User: The target is RNA polymerase subunit sigma-70, possibly a single domain of it: MTEEQKIKIRRMRLDGNGYKHIASTLILPLSTVKSYCKRNGLVGVGPVVAMNNDVSVQLGLICRNCGKRLKHTAGKKRKVFCSDKCRKQYWNLHNGGKV

The starting nanobody is: EVQLVESGGGLVQAGDSLRLSCTASGRLRSDDVVAWFRQAPGKEREFVSVIELSDGSTDYADSVRGRFSISADSAKNTVYLQMNSLKPEDTAVYYCAVLRFPGGGYDSPGLVFVHWGQGTQVTVSS

A model of the two together, with the target as the first chain:
Amino acid sequence: MTEEQKIKIRRMRLDGNGYKHIASTLILPLSTVKSYCKRNGLVGVGPVVAMNNDVSVQLGLICRNCGKRLKHTAGKKRKVFCSDKCRKQYWNLHNGGKV
Amino acid sequence: EVQLVESGGGLVQAGDSLRLSCTASGRLRSDDVVAWFRQAPGKEREFVSVIELSDGSTDYADSVRGRFSISADSAKNTVYLQMNSLKPEDTAVYYCAVLRFPGGGYDSPGLVFVHWGQGTQVTVSS
């Protein structure tokens, strides 16, 4: 799976989509989508998945855009994004491509 | 699979102390993150405290800073929340959560499993 496909799976799960709908929409095997979600903390009913993501972002543990683990450096402000690429991608999607 | 049991809740008076425990069914991993959240009736769940087991670093919500203290006992697979100078505003169901990174592998790096306990009621009367 590409990184783009992983981000799309994550976004669709956070929006409350079931595995079958995600698999058909992204043209991926159902087992591939299920396995990815099981390994990546996206298991359960949609509201629970969204809550778990919000908690993880609130604690500064995962990138707000891609869900990758953030490394915290003691004495520094907690990051919200793992890279400038993820920050730009996140804001492009939420701001309609402004700038 | 990690299962969590919270304990130590109860009914207390304002100014009292309580210690909550969160015990994991399996071993807590050295890179686990353990947090306490609470939810009062009719309110959204809110962050209370967090400990990163890797280096022991902690953080607190401003509403509890200086009154609550989080700690871990890895030998007992348990995380504690010491709650001092309790106020009626602290009345809530308290939940612990273990945030566990799945470990190596390309698909897993930076993603997190969240395992919730069932909660323990804390009631602080004036």

How does it sit on the target?

Expert: The structures and binding effects here are all computed, and would take experiments to confirm. Numbering runs sequentially along each chain, with no antibody scheme.

The binder's Val33, Phe37, Phe47, Val50, Leu99 and Trp116 cover a hydrophobic stretch made of target Met51, Val55, Leu59 and Leu61. Binder Asp31, Glu52 and Asp107 form salt bridges with target Arg69, Arg78 and Arg39, respectively. CDR3 also reaches target Asn40 and Gly41, where a helix ends.

User: In CDR3, Phe101 rests on target Leu61 and Arg69, Gly110 grazes the target's Gly67 loop, and Val112 contacts target Ile62. Does combining Phe101→Tyr, Gly110→Ser and Val112→Glu weaken binding?

Expert: Yes, it is predicted to, so the starting design remains the current lead. The variant cannot be placed reliably. Adding polarity against hydrophobic residues may hurt, but no single swap can be blamed.

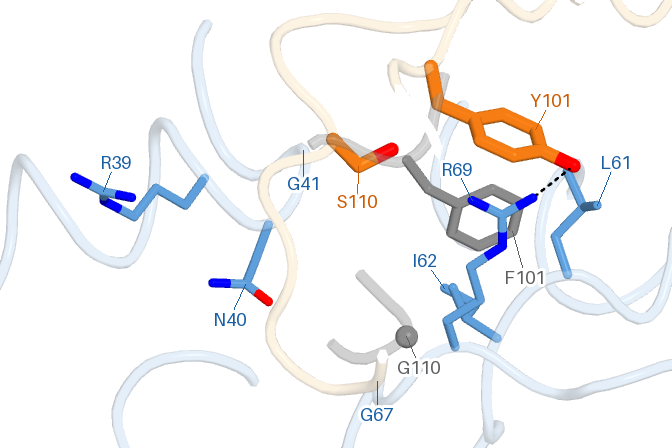
Phe101→Tyr and Gly110→Ser near target Leu61, Ile62 and Arg69, with old side chains gray, new ones orange and target residues blue. Dashes in these pictures mark polar contacts in a single prediction; the discussion ignores those that don't recur across predictions.

User: Binder Leu111 lies against target Asn40. Tag the Leu111→Asn variant as better, worse or tie.

Expert: A predicted tie, and the current lead stays. Asn111 only brushes target Asn40, Gly41 and Leu42, suggesting that the leucine's packing adds little in this pose.

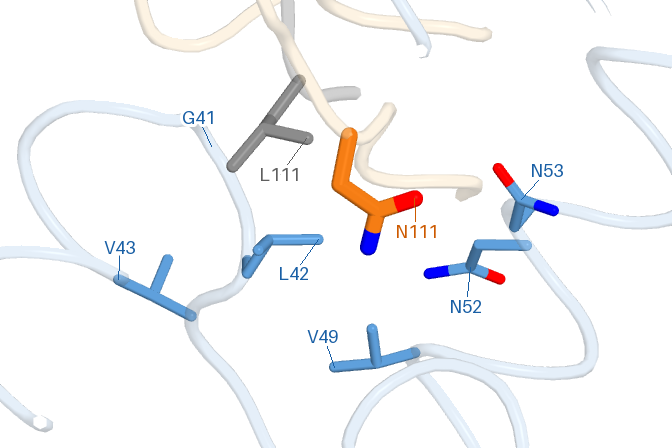
Leu111→Asn near target Gly41, Leu42 and Asn52, with the old binder overlaid on the new pose.

User: Binder Tyr106 has no stable partner, Gly110 skims the target's Gly67 loop, and Leu111 meets target Asn40. Would I regret ordering Tyr106→Asn, Gly110→Gln and Leu111→Asn together?

Expert: Not really; predicted binding is about the same, and the swaps are not kept. Gln110 contacts target Asn40 and makes a backbone hydrogen bond with target Gly67, while both new asparagines touch only lightly. Gains and losses may cancel.

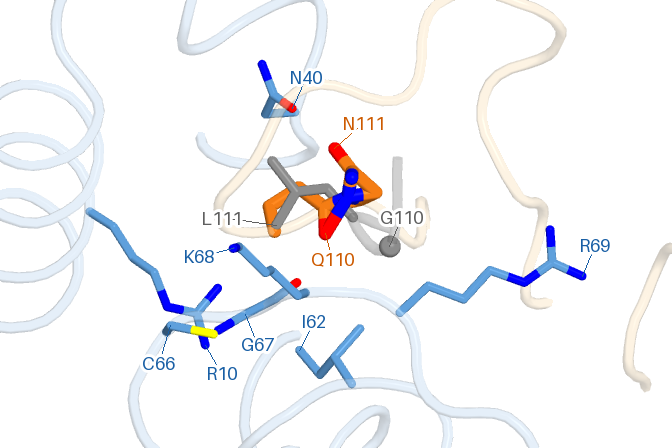
Leu111→Asn and Gly110→Gln beside target Asn40, Ile62 and Gly67.

User: In CDR1, Asp31 pairs with target Arg69 and Val33 touches target Leu61. Classify Asp31→Val and Val33→Phe, plus Gly110→Ser beside the target's Gly67 loop: enhancing, neutral or detrimental?

Expert: Detrimental to predicted affinity, so the current lead holds. No dependable pose emerges. A lost charge pair or crowding at target Leu61 is plausible, but the effects cannot be separated.

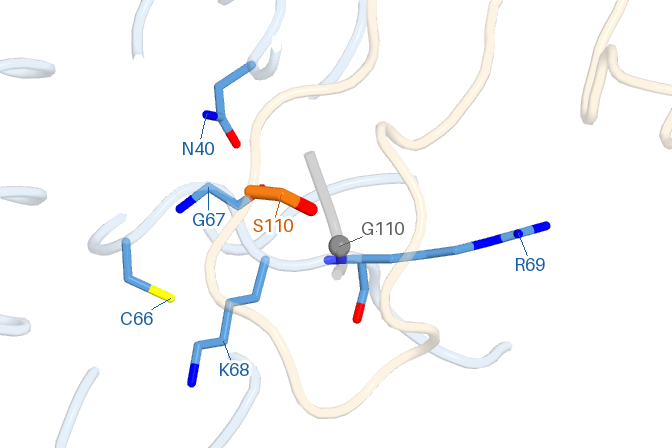
Gly110→Ser near target Asn40, Gly67 and Arg69, with the variant overlaid on the earlier pose.

User: Phe113 in CDR3 sits against target Gly41. Does Phe113→Gln weaken binding?

Expert: No, it greatly strengthens predicted binding, and this becomes the current lead. Gln113 itself only grazes target Asn52, but the binder shifts. In CDR2, Glu52 gains a salt bridge to target Arg69, and Asp59 gains one to target Arg78 plus a hydrogen bond to target His72. Binder Leu99, Leu111 and Trp116 each give up some packing. Removing the bulky ring probably permits a pose with better charge pairing.

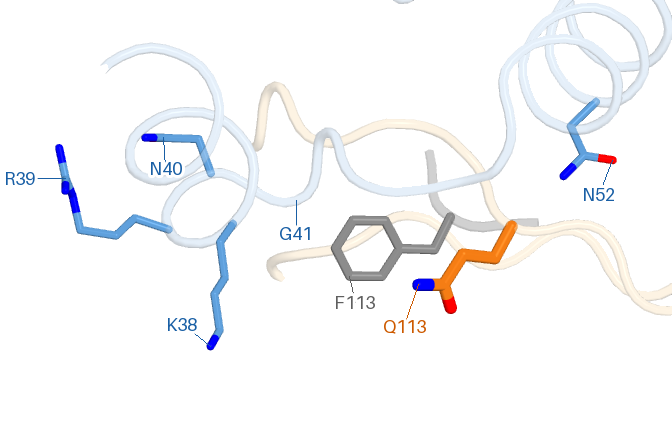
Phe113→Gln with target Asn40, Gly41 and Asn52.

User: The backbone of CDR3's Pro109 now hydrogen-bonds to target Arg10. Is Pro109→Ile better, worse or a tie?

Expert: Far worse in the prediction, so it is not kept. Ile109 leans on target Lys68 instead, and binder Asp59 loses its bond to target His72. With these neighbors, proline may hold the loop in a useful shape.

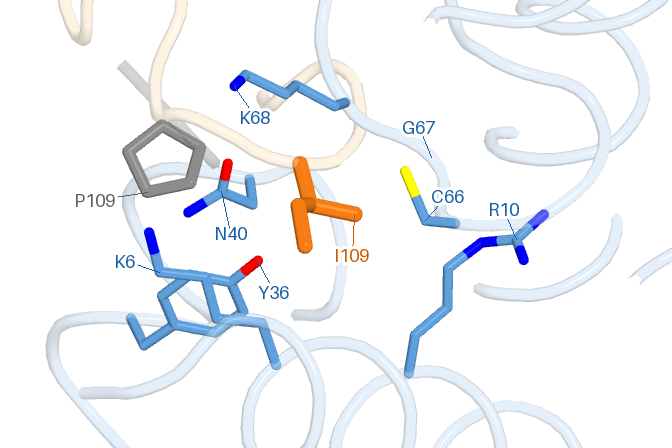
Pro109→Ile among target Arg10, Asn40 and Lys68.

User: Binder Val33 and Phe101 share target Leu61, Phe101 also reaches target Ile62 and Arg69, and Val114 meets target Asn52. Would I regret ordering Val33→Ile, Phe101→Tyr and Val114→Pro?

Expert: Probably; predicted binding gets much worse, and the current lead stands. There is no trustworthy pose to explain it. The larger side chains might crowd target Leu61, or proline might distort CDR3.

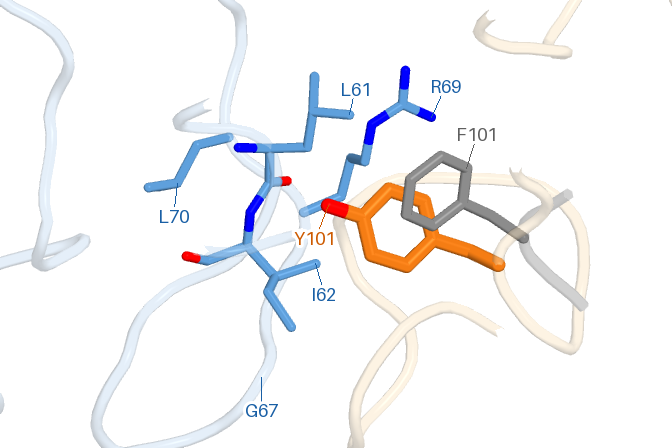
Phe101→Tyr near target Leu61, Ile62 and Arg69, with the variant overlaid on the earlier pose.

User: Binder Asp59 engages target His72 and Arg78. Is Asp59→Ser enhancing, neutral or detrimental?

Expert: Detrimental, as modelled, so aspartate stays. Ser59 makes no lasting contact, probably because a short, neutral side chain cannot replace the carboxylate's attraction to arginine.

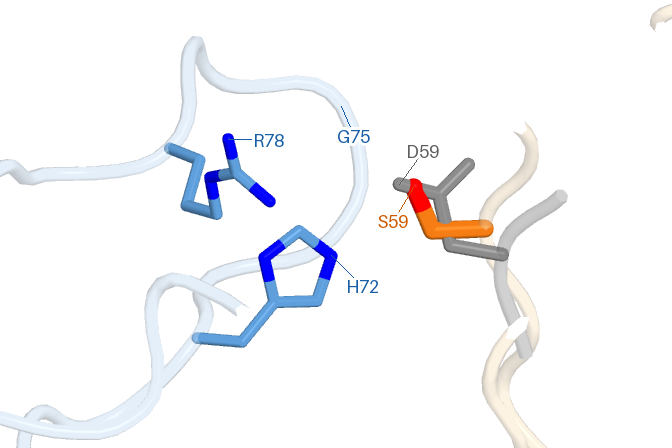
Asp59→Ser with target His72, Gly75 and Arg78.

User: Does Asp59→Tyr, facing the same target His72 and Arg78, weaken binding?

Expert: Yes, it is expected to, and the current lead is unchanged. Tyr59 lies against target Arg78, and contacts appear elsewhere, including binder Phe47 on target Gln58. These apparently fail to repay the lost salt bridge and hydrogen bond.

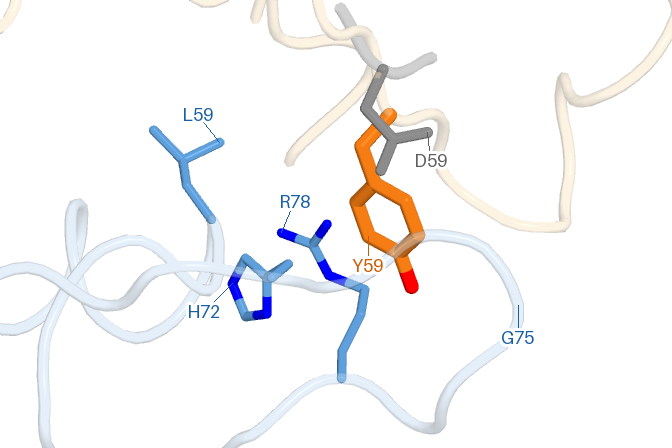
Asp59→Tyr with target Leu59, His72 and Arg78.

User: Return to binder Pro109 and its backbone bond to target Arg10. Tag Pro109→Gly: better, worse or tie.

Expert: Worse by prediction, so it is dropped. Gly109 loses that bond and only skims target Asn40. Glycine's flexibility may make the bound loop shape more costly to hold.

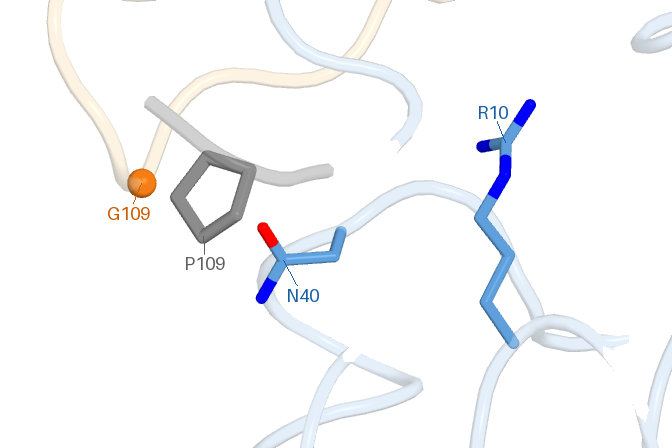
Pro109→Gly with target Arg10 and Asn40.

User: Would I regret ordering Pro109→Asp, at that same contact with target Arg10?

Expert: Probably; computed binding gets worse, and proline stays. Asp109 forms salt bridges with target Lys6 and Arg39, but the pose moves, separating binder Glu52 from target Arg69 and breaking binder Asp59's bond to target His72. The new charge pairs seem to cost more elsewhere than they bring.

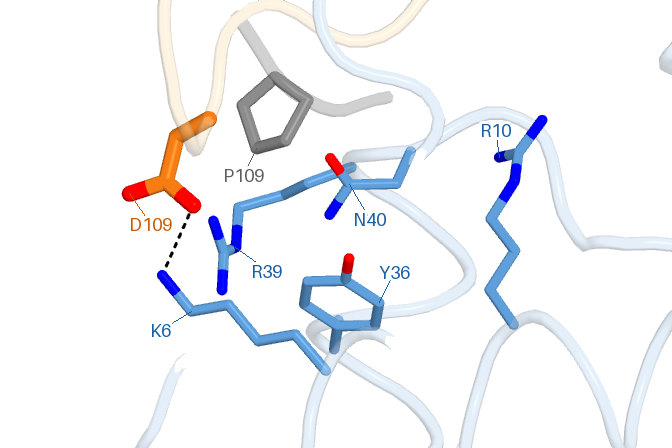
Pro109→Asp among target Lys6, Arg10 and Arg39.

User: CDR2's Asp55 pairs with target Lys71. In CDR3, Leu99 contacts target Ser56 and Leu59, and Phe101 covers target Leu61, Ile62 and Arg69. Classify Asp55→Thr, Leu99→Arg and Phe101→Tyr together: enhancing, neutral or detrimental?

Expert: Strongly detrimental in the prediction, so none is kept. The pose is uncertain, though losing a salt bridge and putting a charge on the hydrophobic patch could both hurt. Tyr101 again appears only alongside other swaps, so its own effect is unknown.

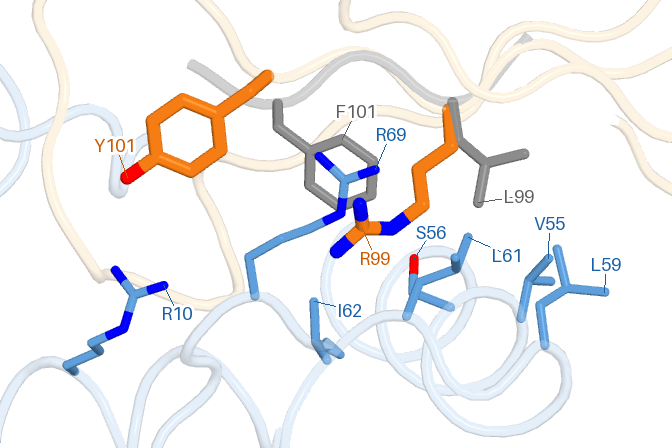
Leu99→Arg and Phe101→Tyr near target Ser56, Leu59 and Leu61, with the variant overlaid on the earlier pose.

User: Asp107 in CDR3 now just brushes target Lys68. Does Asp107→Trp weaken binding?

Expert: Yes, predicted binding falls sharply, and the current lead holds. Trp107 rests on target Arg69, while binder Asp59 loses its bond to target His72. A small acid may suit this basic loop better than a large ring, even without close contact.

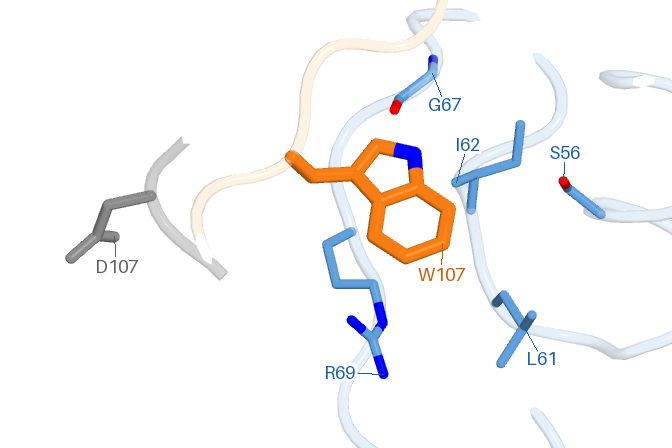
Asp107→Trp near target Ile62, Gly67 and Arg69, with the old binder overlaid on the new pose.

User: Pro109→Gln replaces the binder proline bonded to target Arg10. Better, worse or tie?

Expert: Worse, as computed, and it is set aside. Gln109 only grazes target Arg10, Asn40 and Gly41, and binder Leu111 leaves target Leu14. This again suggests that proline supports the loop's present shape.

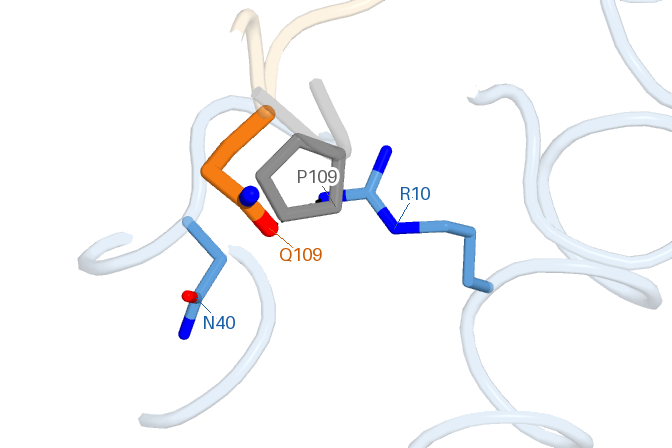
Pro109→Gln with target Arg10 and Asn40.

User: Val112 in CDR3 now sits against target Asn52 and Asn53. Would I regret ordering Val112→Pro?

Expert: No, it improves predicted binding and joins Gln113 in the current lead. Pro112 rests on target Ser56, binder Leu111 makes a backbone hydrogen bond with target Asn40, and binder Ala35 and Leu99 gain packing on target Leu59 and Val55, respectively. Losses include the bonds from binder Pro109 to target Arg10 and binder Asp59 to target His72, so neither looks essential. Proline probably stiffens CDR3 in a shape that fits the target helix.

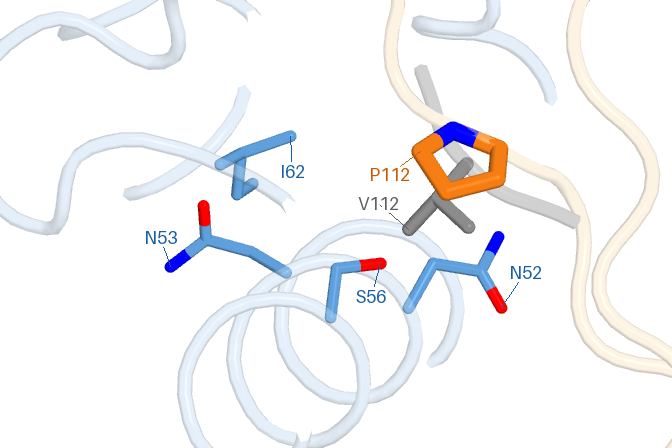
Val112→Pro beside target Asn52, Asn53 and Ser56.

User: Binder Asp59 still pairs with target Arg78, and Pro109 skims target Asn40 and Gly67. Binder Leu111 bonds to target Asn40 and nestles among target Gly41, Leu42, Asn52 and Asn53. Is combining Asp59→Gly, Pro109→Val and Leu111→Ile enhancing, neutral or detrimental?

Expert: Detrimental to modelled affinity, so the current lead stays. Gly59 has no stable contact, Val109 touches lightly, and Ile111 keeps the backbone bond and most of the packing. Binder Gln113 also loses a hydrogen bond to target Asn52. The missing salt bridge fits the earlier Asp59 results, but this variant does not isolate it.

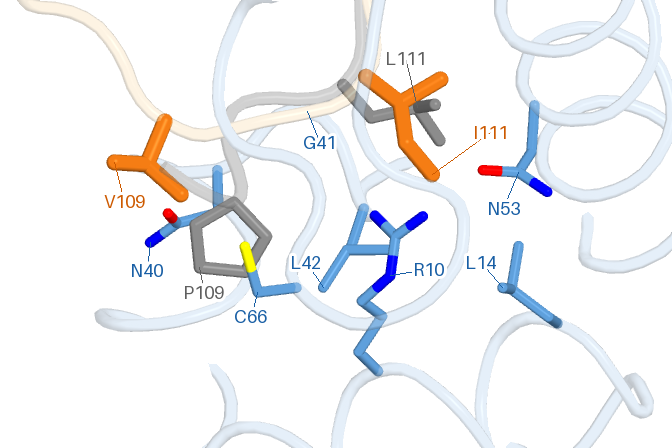
Leu111→Ile and Pro109→Val near target Asn40, Leu42 and Asn53.

User: In CDR3, Ser108 lightly touches target Arg69, while Pro109 and Gly110 both graze target Asn40 and Gly67. Does combining Ser108→His, Pro109→Ile and Gly110→Val weaken binding?

Expert: No, predicted binding is far stronger, and all three enter the current lead. His108 and Val110 form backbone-to-backbone hydrogen bonds with target Arg69 and Gly67, respectively. Val110 also contacts target Asn40 and Arg69, and Ile109 settles on the target helix at Lys6, Ile7 and Arg10. Binder Gly105 gains a bond to target Arg69, and Tyr106 reaches target Leu70.

CDR3 seems to pair with the target loop like a strand, a shape that beta-branched valine and isoleucine favor. No one swap gets the credit. Ile109 alone is very unfavorable in an earlier lead, so its value appears to depend on its neighbors.

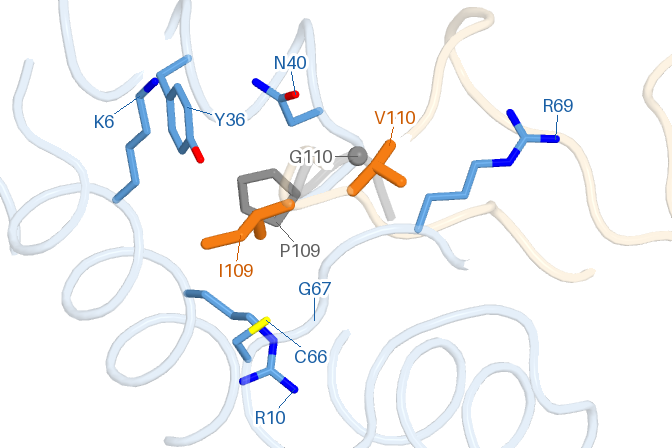
Pro109→Ile and Gly110→Val among target Lys6, Arg10, Asn40, Gly67 and Arg69.

User: Binder Val110 contacts target Asn40 and Arg69 and bonds to target Gly67. Tag Val110→Ser: better, worse or tie.

Expert: Worse in the prediction, so valine stays. Ser110 still meets target Asn40 but loses the other contacts, and binder Gly105, Asp107 and His108 lose their backbone bonds to target Arg69. Valine's bulk and branching probably brace the whole paired segment.

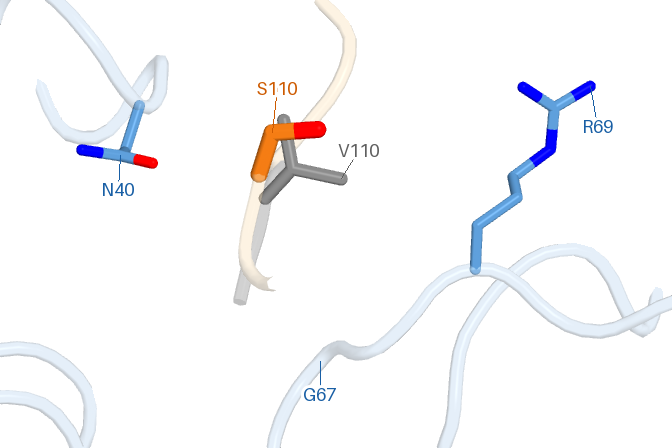
Val110→Ser with target Asn40, Gly67 and Arg69.

User: Binder Ile109 lies on target Lys6, Ile7 and Arg10. Would I regret ordering Ile109→His?

Expert: Probably; predicted binding gets much worse, so isoleucine stays. His109 hydrogen-bonds to target Glu3 and the backbone of target Cys66, and touches target Lys68. The helix packing disappears, and binder Leu99 and Phe101 both lose target Leu61. The polar contacts seem a poor trade for a nonpolar fit.

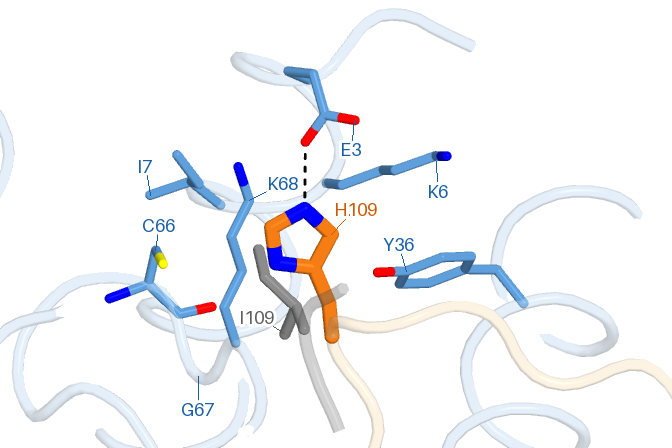
Ile109→His among target Glu3, Lys6, Ile7, Cys66 and Lys68.

User: Which design comes out best, and what does this target want?

Expert: The best carries Ser108→His, Pro109→Ile, Gly110→Val, Val112→Pro and Phe113→Gln. It has a confidently modelled interface and is predicted to bind far better than the start.

Its sequence is: EVQLVESGGGLVQAGDSLRLSCTASGRLRSDDVVAWFRQAPGKEREFVSVIELSDGSTDYADSVRGRFSISADSAKNTVYLQMNSLKPEDTAVYYCAVLRFPGGGYDHIVLPQVHWGQGTQVTVSS

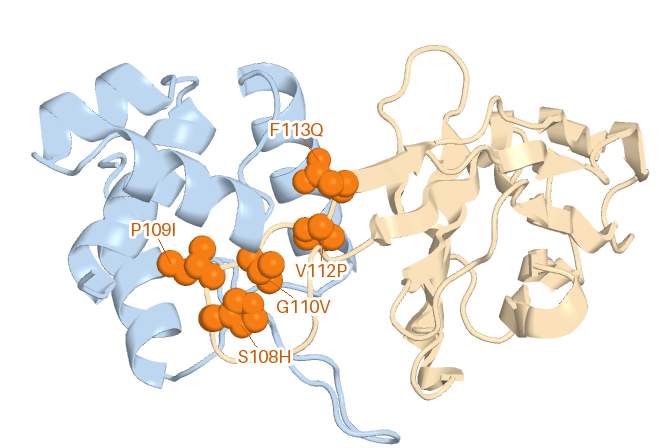
The whole final complex, with the target pale blue, the binder pale orange and side chains that differ from the start as orange spheres.

The predictions favor a hydrophobic face over target Met51, Val55, Leu59 and Leu61, supplied by binder Val33, Ala35, Phe37, Phe47, Val50, Leu99, Phe101, Val114 and Trp116. Beside it, binder Glu52 and Asp59 offer acids to target Arg78, with single swaps supporting the acid at 59.

In CDR3, they favor backbone pairing with target Gly67 and Arg69, supported by branched, nonpolar side chains at 109 and 110. His108 contributes a backbone bond, though the value of its side chain is untested alone. Leu111 links to target Asn40, a rigid proline suits 112, and glutamine at 113 hydrogen-bonds to target Gly41 and Asn52.

They disfavor removing the binder's acid at 59, placing tryptophan at 107 or phenylalanine at 113, and putting histidine at 109 or serine at 110 once the loop is paired. Combined swaps that disturb the hydrophobic face also fare poorly. Throughout, a new contact appears to help only when the rest of the interface can accommodate it.